Q: What are the two sequences?

A: The target is a DUF3848 domain-containing protein from Eubacteriales, possibly just one domain: MTNEELNTRLYEKMFAEQEQFRDWLLSQPPAEILNHAYEYTVREDILMSLEYHDLEDSQARALLKSGKPLKRIF

The starting binder is an antibody Fv: VH: EVQLVESGGGLVQPKGSLKLSCAASGFTFSDYYMNWVRQAPGKGLEWVARILSKRRRAATYYADSVKDRFTISRDDSQSMLYLQMNNLKTEDTAMYYCVRDEVVLVDDTITSFLDYWGQGTLVTVSA VL: DIQMTQSTSSLSASLGDRVTISCRASQDIDDYLNWYQQKPDGTVKVLIYYANNLQSGVPSRFSGSGSGTDYSLTISNLEQEDIATYFCQQDYSFRYTFGGGTKLEIK

Folding the sequences together gives this model.
Amino acid sequence: MTNEELNTRLYEKMFAEQEQFRDWLLSQPPAEILNHAYEYTVREDILMSLEYHDLEDSQARALLKSGKPLKRIF
Amino acid sequence: EVQLVESGGGLVQPKGSLKLSCAASGFTFSDYYMNWVRQAPGKGLEWVARILSKRRRAATYYADSVKDRFTISRDDSQSMLYLQMNNLKTEDTAMYYCVRDEVVLVDDTITSFLDYWGQGTLVTVSA
Amino acid sequence: DIQMTQSTSSLSASLGDRVTISCRASQDIDDYLNWYQQKPDGTVKVLIYYANNLQSGVPSRFSGSGSGTDYSLTISNLEQEDIATYFCQQDYSFRYTFGGGTKLEIK
């Protein structure tokens, strides 16, 4: 895989992870949502940064091996 | 319902140019990767070009057989996919399909496949 | 680019038979392999994605198997509607490639 292919797969995996996190939060009481507001915002910032730049091959491969790469970076 | 409708095919002479269009409806077009796939008469399927979603900067990829002659592009505001074909050759004679990419997570792996296909538009390159 | 080879270009079988269509990649594609059906009228649909995942709405008599470089599509209990050409396709690379196709005819 090329660097761009690795980073595209990583982005899509993180995007799916964030969608799952959002869905989980929306099923929680308001107090629980507020308790995760900082984490949600940091995860969104990580996704936004990957829209503008790519990681090196070794970093991208390491994160792709994680089941939850956004959680790992946070 | 997802619909993909190609247009712009026709008869063209070698070294000529043609622009194909695909009108998409029934889904959020800007979120999806899109492809052109072709099939020469009596032959198999050949992938031609791919364009990624808006969030992946609409990056483009081409088969070697068409690189530097064909340009894939998208207009997300009109939900349109395009294929500009220049310096056409008789080998480019084919039915051209507009095809949507579905990207899914299977276990911990991102994979993709071509889930919706248009009806195709015929391009004939003949002297 | 990754070459996909379907060594059998044409296959003839009887209704109710079990058939297997083979596909070989020029390199390990790590299960990034899809199967498509093209009906005689030209319409194409995906049957199997990521080697062995059945697409929604596809009959369970279709199944995929294999790993590494060697993959197979199996159709059990053949029906008249299964008359079609079957293509494998790799998505290991963003530069997709298809096999040459296997045309299935029913006796």

Q: Where does it sit?

A: Mainly along the target helix bearing E5, T8, R9, Y11, E12 and K13, with CDR-H2 reaching across to E51 and D54. Antibody residues are marked heavy or light and numbered sequentially along each chain; unmarked residues are the target's. All structures and outcomes here are computed, and none has been measured. Each mutant is compared with the parent, the best design so far.

Q: What happens with heavy Y33->I, heavy R56->W and light Y92->F?

A: Predicted affinity decreases sharply. No reliable pose emerges, so the new contacts are unknown. The heavy edits remove groups that hydrogen-bond to E12 and T8, a plausible cost.

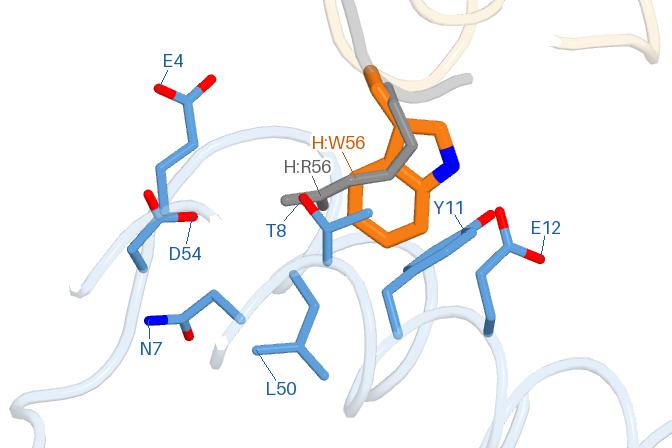
Heavy R56->W overlaid on the parent's pose near T8, Y11 and D54, with the old side chain gray, the new orange and target residues blue. In every panel, a dashed line is a polar contact in that particular model; the discussion ignores those that don't recur across predictions.

Q: And heavy D108->E, heavy I110->F and light Y32->F?

A: A large predicted loss, with no dependable placement. In the parent, heavy I110 in CDR-H3 nestles against R9, E12 and K13. A ring might crowd that spot, though the edits cannot be separated.

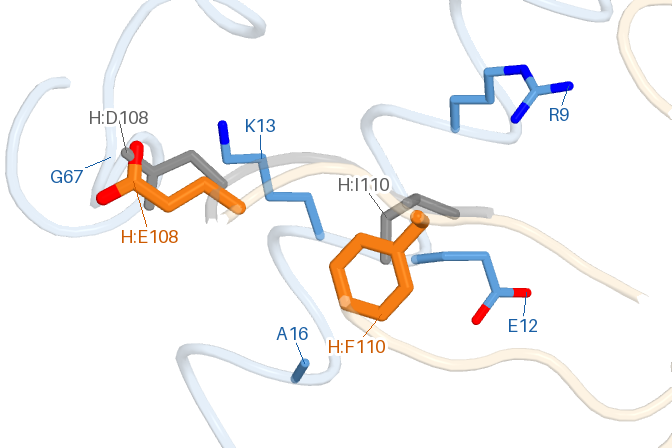
Heavy I110->F and D108->E beside R9, E12 and K13.

Q: What about heavy R55->E, R57->N and A59->Y?

A: Predicted binding is reduced. Heavy R55's salt bridge to E12 disappears, as do heavy R57's bonds to D54 and the E51 backbone. Heavy Y59 takes over packing against E4 from heavy Y61. Replacing positive charges with an acid and an amide probably suits this acidic patch poorly.

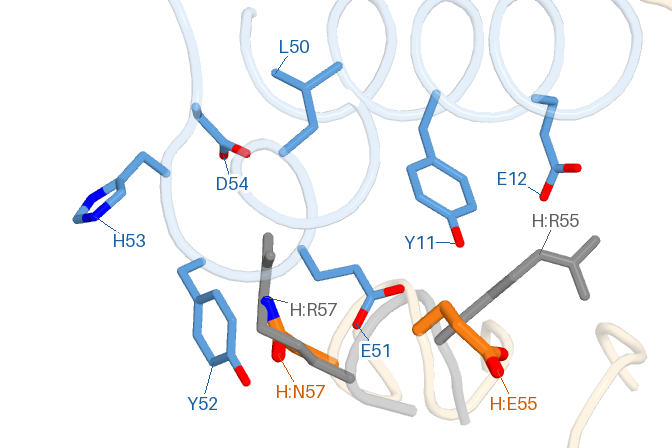
Heavy R55->E and R57->N with E12, E51 and D54.

Q: How do heavy L52->P, heavy I110->L and light S93->N fare?

A: They are computed to be strongly unfavorable, and the pose is unresolved. Heavy L52 and light S93 only graze the target. Proline could distort CDR-H2, or leucine could fit differently against R9, but neither idea is isolated.

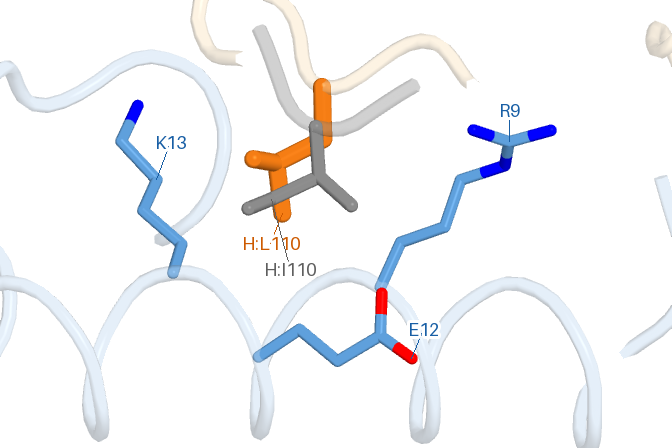
Heavy I110->L near R9, E12 and K13.

Q: What do heavy R57->K and D108->Q do?

A: Predicted binding is essentially unchanged, so the parent stays. Heavy K57 rests against Y52, giving up the bonds to E51 and D54. Heavy Q108 keeps the backbone hydrogen bond to K13 and adds contact with G67. The changes may offset each other, or both may matter little here.

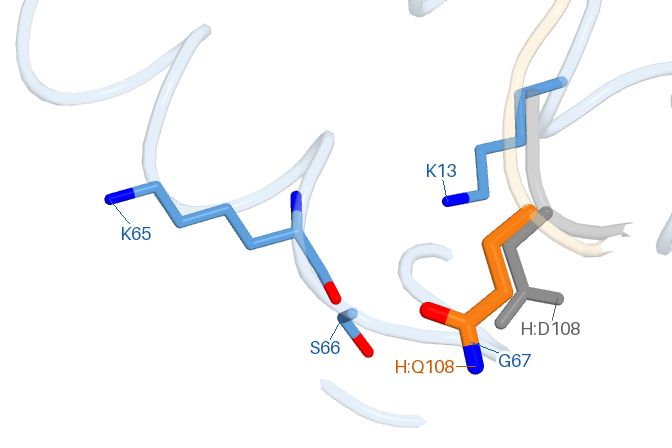
Heavy D108->Q with K13 and G67.

Q: And heavy Y33->T with D108->Y?

A: The pair is expected to hurt badly. There is no trustworthy pose to inspect, but threonine is probably too short to reproduce heavy Y33's hydrogen bond from CDR-H1 to E12.

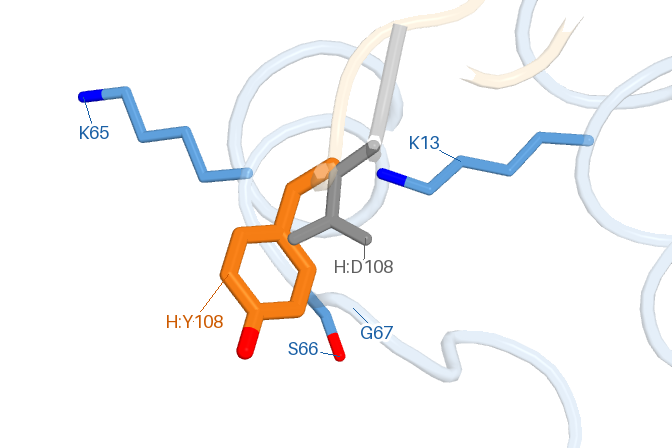
Heavy D108->Y near K13, S66 and G67.

Q: What about heavy R55->H, light D91->E and light Y92->R?

A: Predicted affinity increases, and this mutant becomes the parent. Heavy H55 trades the E12 salt bridge for a hydrogen bond to E51 while staying against Y11. In CDR-L3, light E91 adds a salt bridge to R9, plausibly because glutamate reaches farther than aspartate. Light R92 retains the tyrosine's contacts with M1 and R9. The credit belongs to the set.

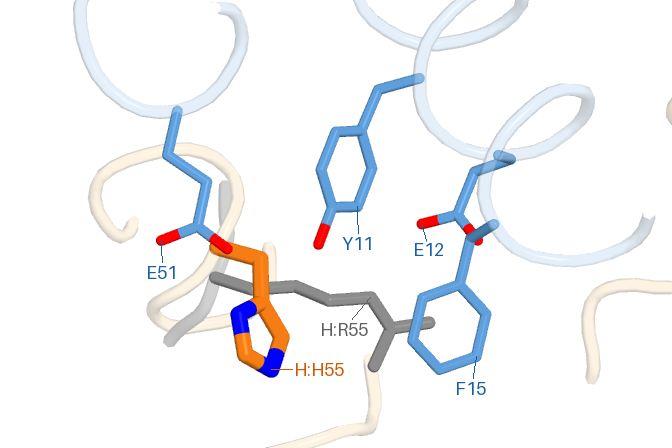
Heavy R55->H among Y11, E12, F15 and E51.

Q: How do heavy Y33->W, heavy D108->I and light F94->Y turn out?

A: Predicted binding is greatly reduced. Heavy W33 still lies against T8 and E12 but loses the hydrogen bond to E12, suggesting that the tyrosine hydroxyl matters. Heavy I108 and light Y94 keep their backbone bonds, and the latter also touches R9, while light R92 leaves M1.

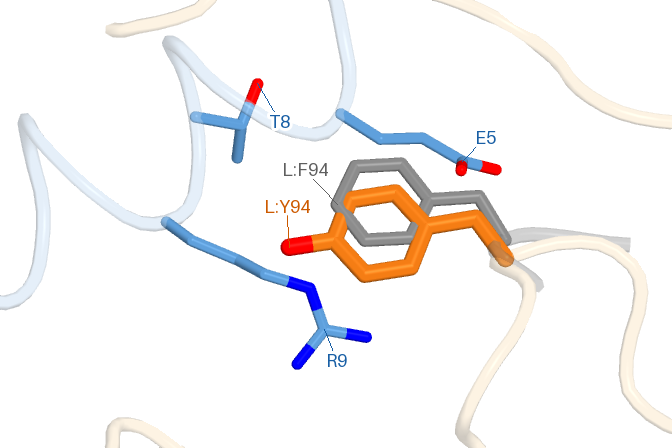
Light F94->Y beside E5, T8 and R9.

Q: And heavy Y33->R, heavy L52->I and light Y32->H?

A: A steep predicted loss, without a credible pose. Arginine could in principle pair with E12, but the edits remove tyrosines covering T8 and E12 on one side and M1 and R9 on the other. Which matters more is unclear.

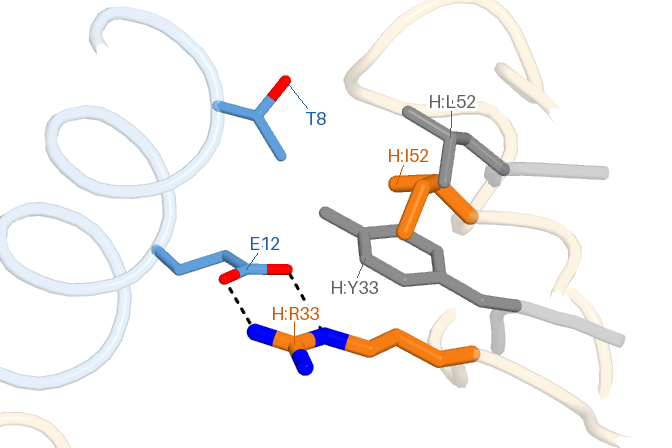
Heavy Y33->R and L52->I near T8 and E12.

Q: What happens with heavy L105->I and I110->S?

A: A predicted gain, and both edits are carried forward. Heavy I105 settles against K13 and A16, which leucine only brushed. Heavy S110 gives up contact with K13, keeps the backbone bond to R9 and adds a hydrogen bond to E12. A small hydroxyl may suit these charged surroundings better than a hydrocarbon, though either edit could be responsible.

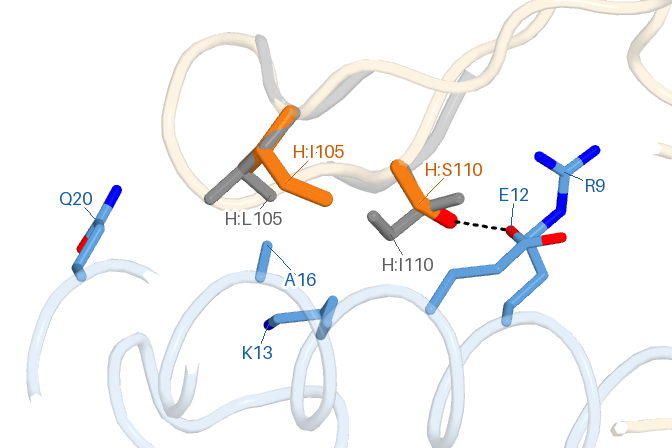
Heavy I110->S and L105->I with R9, E12, K13 and A16.

Q: What about heavy R56->K, R57->P and S110->V?

A: Predicted affinity decreases greatly. Heavy K56 preserves the parent's bonds to D54 and the L50 backbone, but loses N7, Y11 and the hydrogen bond to T8. Heavy P57 makes no lasting contact, heavy H55 lets go of E51, and heavy V110 cannot offer E12 a hydroxyl. The damage is too widespread to assign.

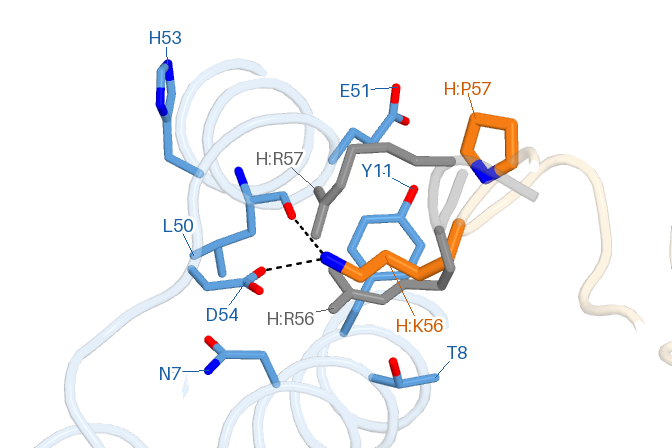
Heavy R56->K and R57->P near T8, L50, E51 and D54.

Q: And heavy H55->Y, R56->H and D108->Y?

A: The combination is computed to be unfavorable. Heavy Y55 lies against Y11 and F15, losing E51. Heavy H56 gains a hydrogen bond to E12 but drops the bonds to T8, L50 and D54, probably lacking arginine's reach and charge. Heavy Y108 keeps the aspartate's contacts, so suspicion falls on CDR-H2.

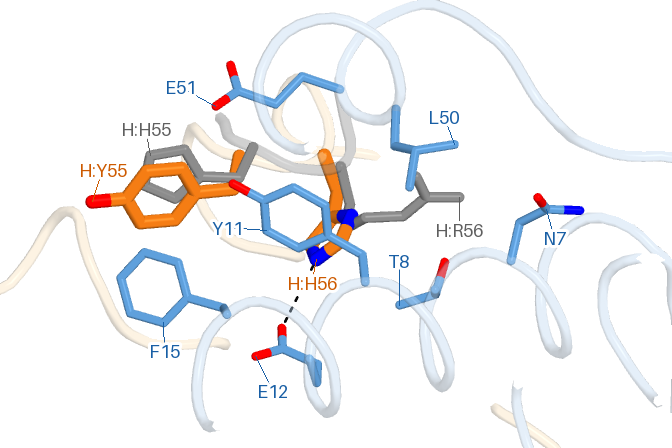
Heavy R56->H and H55->Y with T8, Y11, E12 and E51.

Q: How do heavy H55->N and A58->L fare?

A: Predicted binding is improved, making this the new parent. Heavy N55 stays against Y11 and E51, with its hydrogen bond now going to Y11. Heavy R57 gains a bond to the L50 backbone. Heavy L58, like the alanine, has no persistent target contact. The compact amide is the more visible explanation, but leucine could help by shaping the loop.

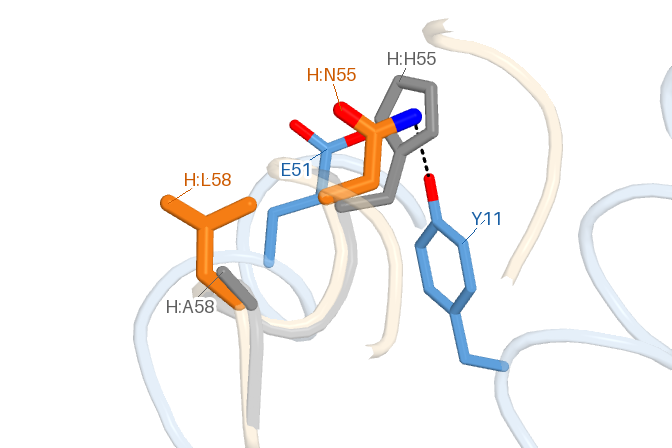
Heavy H55->N and A58->L near Y11 and E51.

Q: What do heavy N55->R and S110->I do?

A: These returns to starting residues are expected to hurt considerably. Heavy R55 touches Y11, F15 and E51, but loses the hydrogen bond to Y11 without recovering its E12 salt bridge. Heavy I110 swaps the hydrogen bond to E12 for packing, and heavy I105 slips off K13. Bulk seems a poor substitute for these polar contacts.

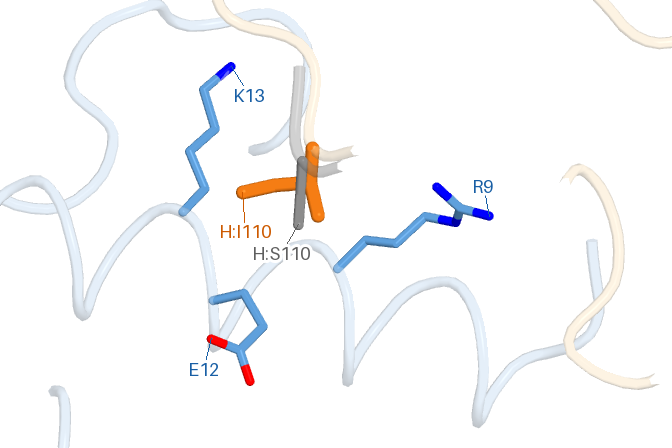
Heavy S110->I beside R9, E12 and K13.

Q: And heavy N55->R and S110->I together with light E91->A?

A: Again a large predicted loss. The same hydrogen bonds vanish, along with heavy residue 110's backbone bond to R9, and light A91 cannot form the R9 salt bridge. Since the heavy pair already fares so poorly, the alanine's own cost is uncertain.

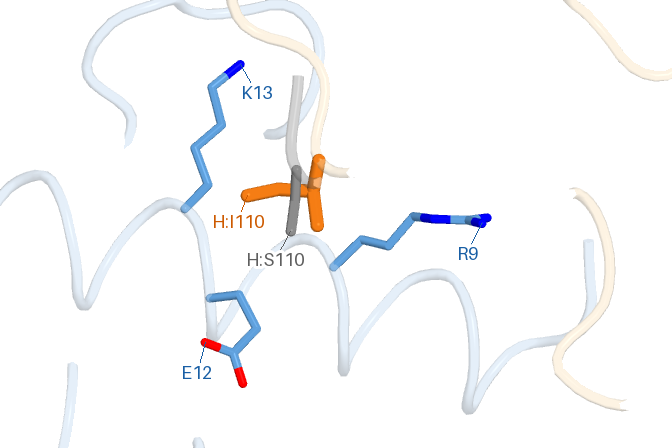
Heavy S110->I with R9, E12 and K13.

Q: What about heavy R57->K with S110->V?

A: Predicted affinity decreases steeply. Heavy K57 keeps the D54 salt bridge but loses the backbone bonds to L50 and E51, which arginine's broad guanidinium can span. Heavy V110 loses the hydrogen bond to E12. Lysine was tolerated in an earlier mutant, which points tentatively to valine, although the parent has since changed.

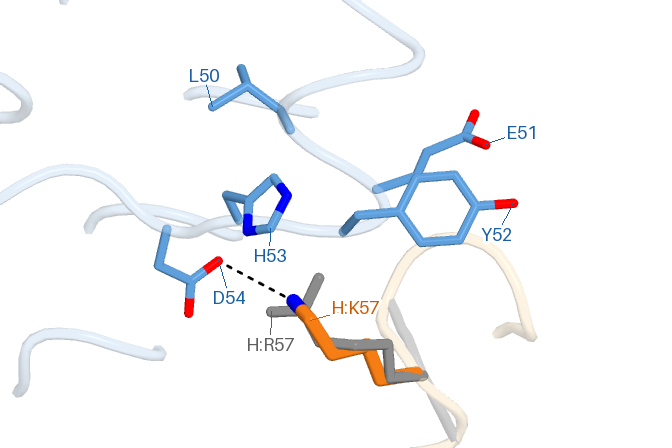
Heavy R57->K near L50, E51 and D54.

Q: And heavy R57->K, heavy I105->L and light E91->A?

A: Predicted binding is much reduced. Heavy K57 contacts Y52 and D54 but again misses the L50 and E51 backbone. Heavy L105 keeps A16 and loses K13, while light A91 forfeits the R9 salt bridge. With heavy S110 still present, its hydroxyl apparently cannot make up for these combined losses.

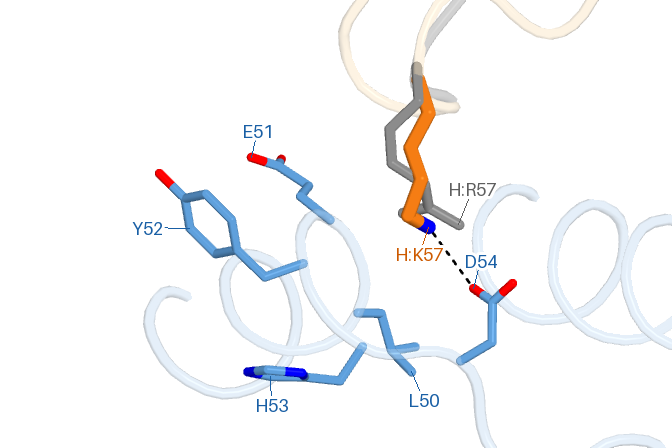
Heavy R57->K with L50, E51, Y52 and D54.

Q: Which design is best overall?

A: The one carrying heavy R55->N, A58->L, L105->I and I110->S, plus light D91->E and Y92->R. Its predicted binding is far better than the start's, with moderate confidence in the modelled interface: VH: EVQLVESGGGLVQPKGSLKLSCAASGFTFSDYYMNWVRQAPGKGLEWVARILSKNRRLATYYADSVKDRFTISRDDSQSMLYLQMNNLKTEDTAMYYCVRDEVVIVDDTSTSFLDYWGQGTLVTVSA VL: DIQMTQSTSSLSASLGDRVTISCRASQDIDDYLNWYQQKPDGTVKVLIYYANNLQSGVPSRFSGSGSGTDYSLTISNLEQEDIATYFCQQERSFRYTFGGGTKLEIK

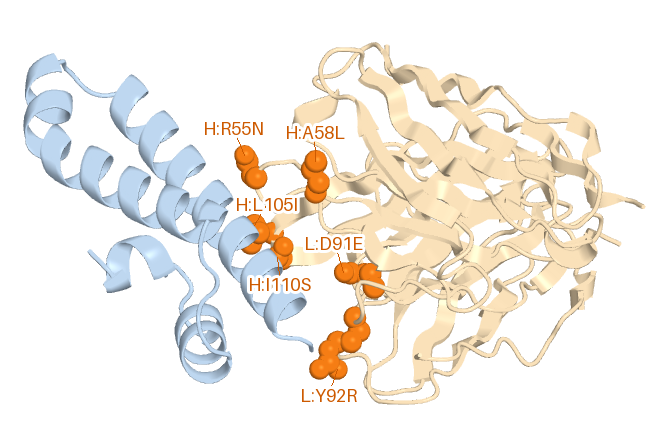
The final complex, with the target pale blue, the binder pale orange and side chains that differ from the start as orange spheres.

Q: What does this target want from a binder?

A: The predictions favor well-placed polar groups around its charged helix, though every edit was assessed alongside others. E12 takes hydrogen bonds from tyrosine at heavy 33 and serine at heavy 110. R9 pairs with glutamate at light 91, flanked by aromatics at light 32 and 94. Isoleucine at heavy 105 covers K13 and A16.

In CDR-H2, they favor a compact polar residue at heavy 55, asparagine or histidine, beside Y11 and E51. Arginines at heavy 56 and 57 link T8, D54 and the backbone of L50 and E51. Heavy 108 looks less particular, since its bond to K13 uses the backbone.

They argue against replacing heavy Y33, returning to a hydrophobic residue at heavy 110, putting a large or acidic side chain at heavy 55, or giving up the arginines' hydrogen bonds and the R9 salt bridge.